The target is the periplasmic divalent cation tolerance protein from Archaea.

Target sequence: MIIVYTTCSSRKEAEKISMSLLRKKLAGCCNVFPVASAYLWKGKIEKAKEHSIIIKTSGKNFSAVEREIKRLNSYKIPCIEGWDVAHAEHNYASWFDRELKGAGKGREATGNRWKK

Starting antibody Fv, numbered sequentially along each chain: VH: QVQLQQSDAELVKPGASVKISCKASGYDIADYRMHWAKQKPEQGLEWIGYIFAYNGDTKYNEKFKGKATLTADKSSSTAYMQLNSLTSEDSAVYFCKRGPDDHWGQGTTLTVSS VL: DIQMTQSPASLSVSVGETVTITCRASENIYGDLAWYQQKQGKSPQLLVYAADFLDDGVPSRFSGSGSGTQYSLKINSLQSEDFGSYYCQHDLNYPETFGGGTRLEIK

Here is the predicted structure of the unmutated complex.
Amino acid sequence: MIIVYTTCSSRKEAEKISMSLLRKKLAGCCNVFPVASAYLWKGKIEKAKEHSIIIKTSGKNFSAVEREIKRLNSYKIPCIEGWDVAHAEHNYASWFDRELKGAGKGREATGNRWKK
Amino acid sequence: QVQLQQSDAELVKPGASVKISCKASGYDIADYRMHWAKQKPEQGLEWIGYIFAYNGDTKYNEKFKGKATLTADKSSSTAYMQLNSLTSEDSAVYFCKRGPDDHWGQGTTLTVSS
Amino acid sequence: DIQMTQSPASLSVSVGETVTITCRASENIYGDLAWYQQKQGKSPQLLVYAADFLDDGVPSRFSGSGSGTQYSLKINSLQSEDFGSYYCQHDLNYPETFGGGTRLEIK
Repeated sequence: MIIVYTTCSSRKEAEKISMSLLRKKLAGCCNVFPVASAYLWKGKIEKAKEHSIIIKTSGKNFSAVEREIKRLNSYKIPCIEGWDVAHAEHNYASWFDRELKGAGKGREATGNRWKK
Repeated sequence: QVQLQQSDAELVKPGASVKISCKASGYDIADYRMHWAKQKPEQGLEWIGYIFAYNGDTKYNEKFKGKATLTADKSSSTAYMQLNSLTSEDSAVYFCKRGPDDHWGQGTTLTVSS
Repeated sequence: DIQMTQSPASLSVSVGETVTITCRASENIYGDLAWYQQKQGKSPQLLVYAADFLDDGVPSRFSGSGSGTQYSLKINSLQSEDFGSYYCQHDLNYPETFGGGTRLEIK
């Protein structure tokens, strides 16, 4: 399991990226949140209001996730960073793996809190 | 505030060319793709293509290849669509639109009349 | 190219009625679909993006739904300002084709 981090110019853009990844089973979870960004540009500190996405996926999906973010992100050079997940709670990790594979037999229509 | 201001309505003769402008304000035109669409009365909307002013990249609907040429001038913050070899079938309202945030120009009416 | 088949082409209804407009894609578009409203003589305005997200300022009586190849726009308790034309558009790939449109008129 890895986390992919990206930033977007708007909430709508972040929502479009998130839903595209989930619907294509390229991610199991996306968390969208507003951020106040500050960064160096031409020797000065610049500020922006942006939206970030934390994308939870498998390492094998990184290239496909990167391609989809680039397709939908308005930025010419979007931030796209991957982190290995060193530790995950066992039941969460197992559920996550099943959702990315298209779910195993026998768990159809469960009260799983991830399937609201 | 983002605004897209299109050039005025055009009345032209068959066989001519026209260049419709879309002037962007409130943002850097190089940061977003500019899309163009055609709308004939009672026939709905057709996607023409886009230009990405950052690097000049274009994508065209195959139907409009050879008919439309998309360009942009970053220094004037203006996108352009040139339509060639005009016929009465080119009479329509043409829109520019900034993707993905969906800001539209006001439309430019083109009338091709002999 | 992905074809978008929109129905009905026109509809006459009264204020207060519930309206459903549909869009069928020729292949799976994974919810990469927008709905637009267009008033006579105006540019289109976004209502719904990503199949079921309302754009900011759009009244809650509008809703989008669907998946795969089948999508719908629903207007509950129609208001007088809702009359006009409606279009779907996919943005899965290029060309980003529109549906043929639905003209919503007062009965």

All structures and binding effects described here come from computation, and none is an experimental result.

The first mutant combines light-chain Y30N and G31K, and it ranks far lower than the starting design. In CDR-L1, Tyr30 lies against target Lys24 and the Gly31 backbone hydrogen-bonds to target Arg23. The mutant cannot be placed reliably, so its contacts are unknown. Removing a ring and adding positive charge beside two basic residues could both be costly.

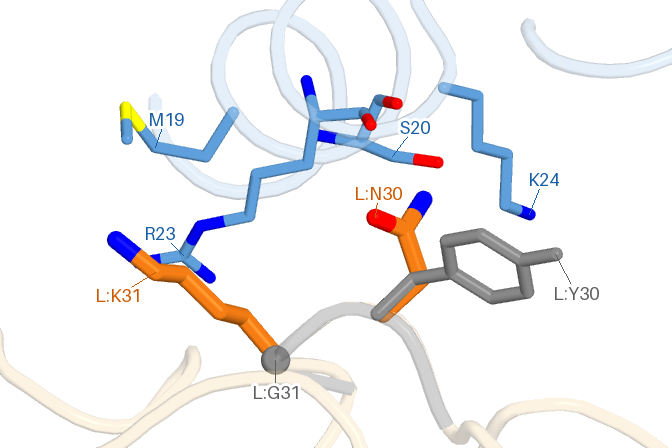
Light-chain Y30N and G31K, overlaid on the earlier pose near target Arg23 and Lys24, with old side chains gray, new ones orange and target residues blue. Here and below, any dashes link polar atoms that lie close in one sampled model; the description keeps to bonds found in a majority of the models.

Light-chain Y30F with D32V gives a large predicted loss and no dependable binding mode. Phenylalanine keeps the ring at position 30, but valine cannot make the salt bridges from Asp32 to target Lys24 and Arg71. A nonpolar group among these charges may be the problem, though the missing tyrosine hydroxyl could also matter.

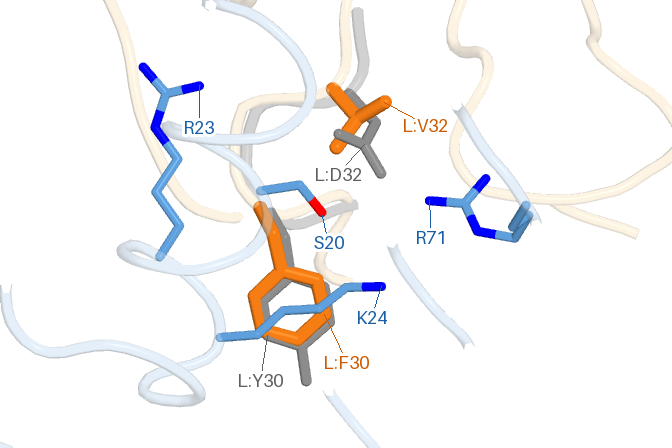
Light-chain D32V and Y30F beside target Ser20, Arg23, Lys24 and Arg71.

On its own, light-chain F53N is expected to reduce affinity sharply. Phe53, in CDR-L2, rests on target Glu15 and Met19, and with asparagine the placement becomes uncertain. A small polar amide is probably a poor replacement for a ring covering methionine.

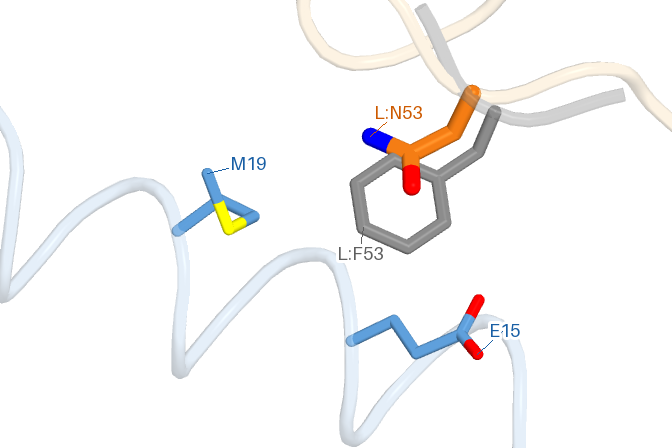
Light-chain F53N with target Glu15 and Met19.

Heavy-chain R33G also ranks far lower, with no convincing complex. This CDR-H1 arginine only grazes target Asn73, so its contacts do not explain the size of the effect. Glycine may loosen the loop.

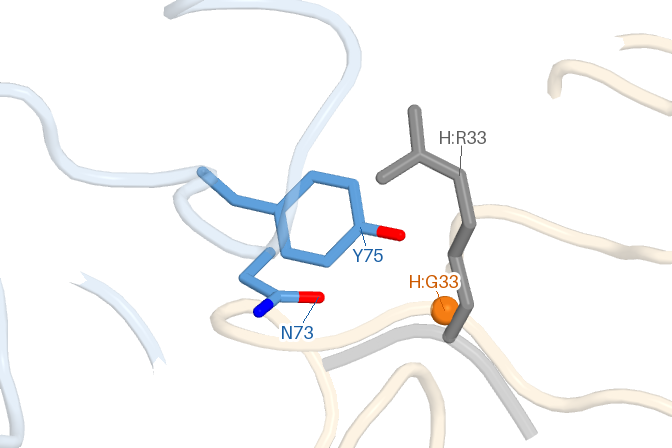
Heavy-chain R33G near target Asn73 and Tyr75.

With light-chain G31P and D55S, predicted binding is greatly reduced and the pose is unresolved. Proline restricts the backbone where Gly31 bonds to target Arg23, while serine gives up the CDR-L2 salt bridge from Asp55 to target Lys12. Either could be responsible.

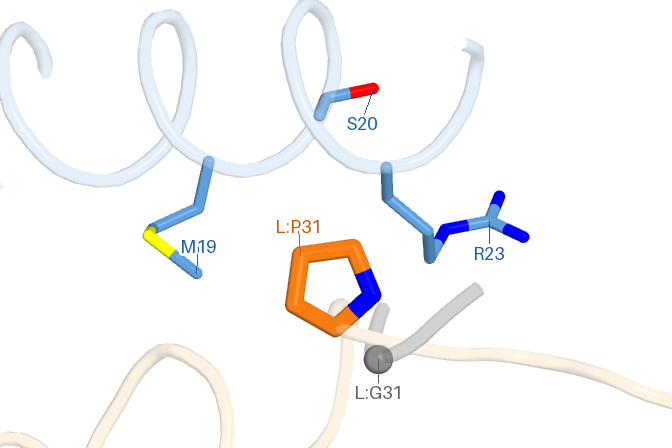
Light-chain G31P beside target Met19, Ser20 and Arg23.

The single substitution light-chain Y49Q brings a large predicted loss. Although it is a framework residue, Tyr49 hydrogen-bonds to target Arg11 and Glu15 and lies against Lys12, Glu15 and Lys16 on the same helix. Glutamine can form hydrogen bonds but lacks the broad ring, which may be why the mutant finds no reliable fit.

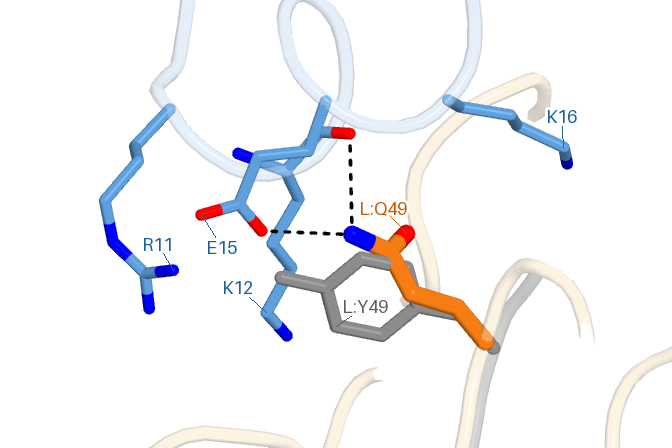
Light-chain Y49Q among target Arg11, Lys12, Glu15 and Lys16.

Heavy-chain D31N ranks higher than the starting design. Asp31, in CDR-H1, forms a salt bridge with target Lys76, whereas asparagine only brushes target Ser74 and Tyr75. The contacts do not readily explain the gain, though a neutral amide may be easier to accommodate against this loop. This mutant becomes the working design.

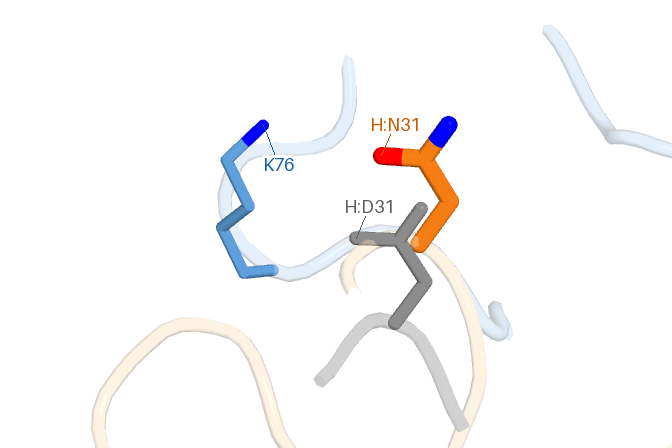
Heavy-chain D31N near target Lys76.

Combining heavy-chain Y54S with light-chain A50D and L92Y is expected to reduce affinity greatly. In the working design, heavy-chain Tyr54 in CDR-H2 rests on target Lys76. Light-chain Ala50 touches target Lys16 and bonds to Arg23 through its backbone, and the Leu92 backbone in CDR-L3 bonds to target Arg71. The mutant has no trustworthy pose, leaving lost packing at 54 and crowding at 50 or 92 as possible causes.

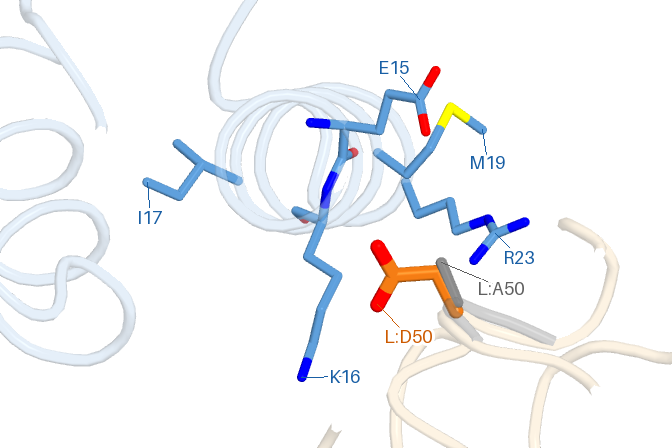
Light-chain A50D, overlaid on the earlier pose near target Glu15, Lys16, Met19 and Arg23.

Heavy-chain Y32W and F52R together with light-chain Y49M rank far lower, again without a settled complex. Heavy-chain Tyr32 hydrogen-bonds to target Ser9 and contacts Ser74, an arrangement that tryptophan may not fit. Arginine puts positive charge where Phe52 meets target Lys76, and methionine removes both the ring and the hydroxyl of light-chain Tyr49. Their effects cannot be separated.

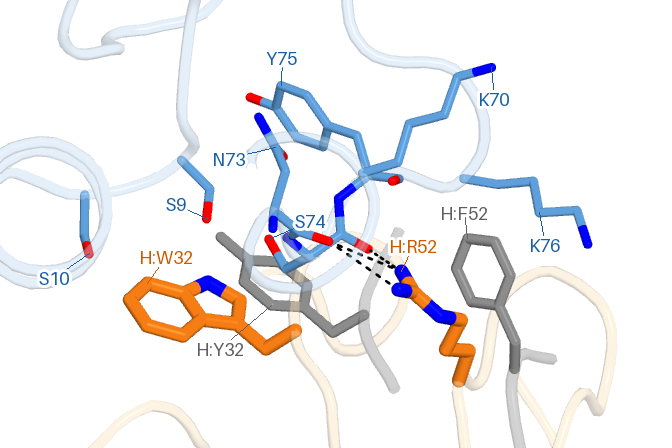
Heavy-chain F52R and Y32W around target Ser9, Ser74, Tyr75 and Lys76.

A large predicted loss follows from heavy-chain Y54W with light-chain Y30D, and the binding mode is uncertain. Tryptophan enlarges the ring against target Lys76, while aspartate removes the ring that now covers target Arg23 and Lys24. Complementary charge may not make up for that packing, although the tryptophan could equally be at fault.

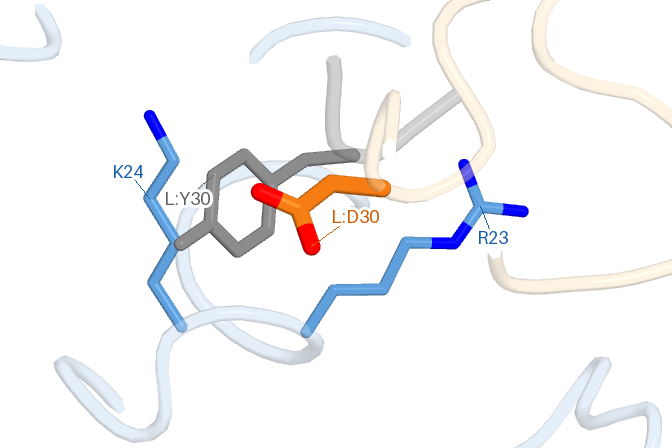
Light-chain Y30D beside target Arg23 and Lys24.

Light-chain Y49Q, this time in the design carrying heavy-chain Asn31, ranks far lower. Tyr49 holds the same contacts along the target helix from Arg11 to Lys16, and glutamine again yields no credible pose. The need for this side chain appears to persist in both backgrounds.

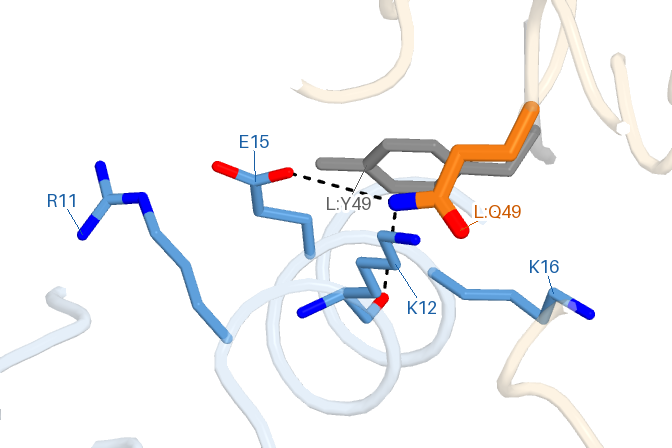
Light-chain Y49Q against target Arg11, Lys12, Glu15 and Lys16.

With heavy-chain N55D and light-chain D52E and L92E, predicted binding is greatly improved. Heavy-chain Asn55 has no consistent contact, but aspartate lies against target Lys76 and forms a salt bridge with it. Light-chain Glu52 preserves the bridge to target Arg23. Light-chain Glu92 keeps the backbone bond to target Arg71 and adds bridges to Lys24 and Arg71, despite sitting near the like-charged Glu68.

Elsewhere, heavy-chain Asn31 and Tyr54 gain packing on target Tyr75 and Ile77 respectively, while light-chain Tyr49 loses its packing on Glu15. The new charge pairs plausibly drive the gain, though no substitution is tested alone. All three enter the working design.

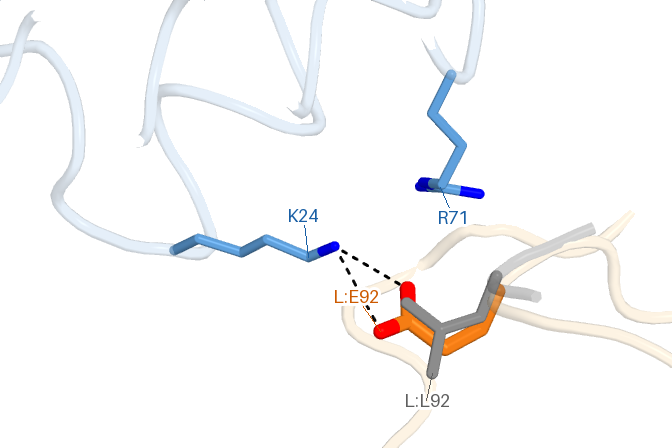
Light-chain L92E with target Lys24 and Arg71.

Heavy-chain Y54L with light-chain Y30S and D55Y ranks lower. Leucine still contacts target Lys76 and Ile77, but serine keeps only Lys24 and loses Arg23, and tyrosine trades the Lys12 salt bridge for packing. CDR-H1 contacts also shift: Asp28 gains a hydrogen bond to target Trp41, Asn31 gains a backbone bond to Lys76, and Tyr32 loses its bond to Ser9 while replacing Asn31 against Tyr75. The lost contacts seem to outweigh the new ones, and the working design stands.

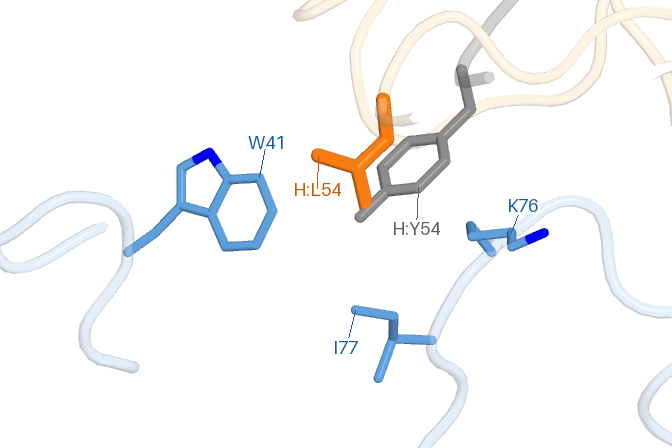
Heavy-chain Y54L near target Trp41, Lys76 and Ile77.

Heavy-chain F52H with light-chain D32N is expected to enhance affinity. Phe52 lies along target Ser74, Tyr75 and Lys76; histidine stays against Lys76 and adds hydrogen bonds to the backbone of Ser74 and Lys76. Light-chain Asn32 gives up a salt bridge to target Arg71, but escapes the like charge of Glu68 and hydrogen-bonds to Ser20. With light-chain Glu92 already pairing with Arg71, a neutral polar group may suit position 32, offering a bond that the earlier valine could not. Both substitutions are carried forward, with their separate contributions unknown.

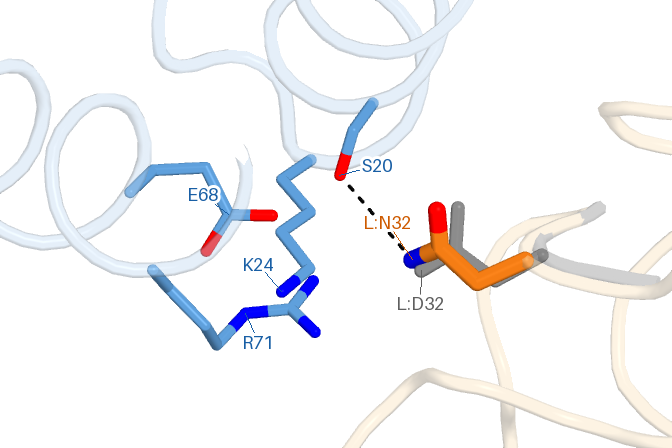
Light-chain D32N among target Ser20, Lys24, Glu68 and Arg71.

Light-chain D56S leaves predicted binding essentially unchanged. The CDR-L2 salt bridge from Asp56 to target Arg11 disappears, and serine makes no lasting contact, which suggests that this bridge contributes little. The working design keeps Asp56.

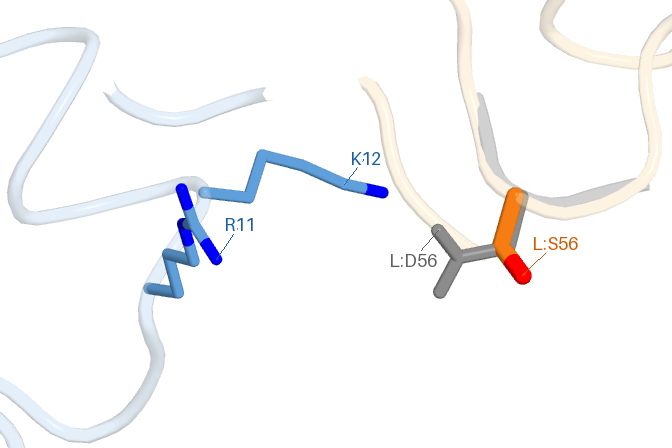
Light-chain D56S near target Arg11 and Lys12.

The best design carries heavy-chain D31N, F52H and N55D and light-chain D32N, D52E and L92E. It ranks far higher than the start and has a confidently modelled interface.

Final sequence: VH: QVQLQQSDAELVKPGASVKISCKASGYDIANYRMHWAKQKPEQGLEWIGYIHAYDGDTKYNEKFKGKATLTADKSSSTAYMQLNSLTSEDSAVYFCKRGPDDHWGQGTTLTVSS VL: DIQMTQSPASLSVSVGETVTITCRASENIYGNLAWYQQKQGKSPQLLVYAAEFLDDGVPSRFSGSGSGTQYSLKINSLQSEDFGSYYCQHDENYPETFGGGTRLEIK

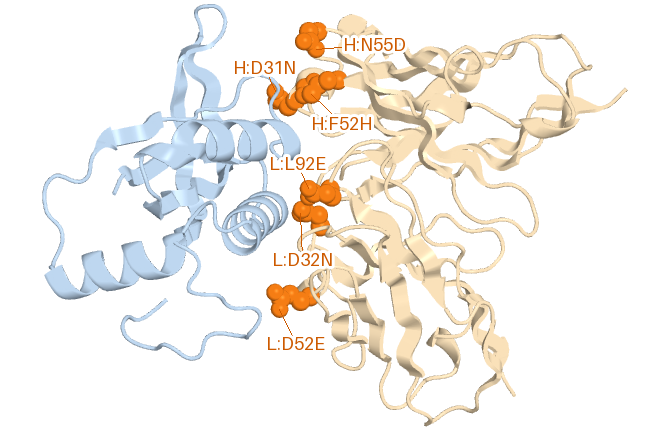
The final complex, with the target pale blue, the binder pale orange and side chains that differ from the start as orange spheres.

Against this basic surface, the predictions favor a combination of aromatic packing and well-placed acids. The clearest requirements are light-chain Tyr49 along the target's Arg11 to Lys16 helix and light-chain Phe53 over Met19, where smaller polar replacements fare badly. Heavy-chain Arg33, which bonds to the backbone of target Lys70 and Asn73 in the final model, is also worth preserving. Light-chain Tyr30 and Gly31 and heavy-chain Tyr32 and Tyr54 look safest left alone, although they change only in combinations.

The favored acids are heavy-chain Asp55 and Asp57 facing target Lys76, and light-chain Glu52 facing Arg23, Asp55 facing Lys12, Asp91 facing Lys16, and Glu92 facing Lys24 and Arg71. More negative charge is not always better: the models prefer asparagine at heavy-chain 31, accept serine at light-chain 56, and favor the hydrogen-bonding pair of heavy-chain His52 and light-chain Asn32. They argue against stripping rings from the packed positions and, more tentatively, against adding positive charge beside target Arg23, Lys24 or Lys76.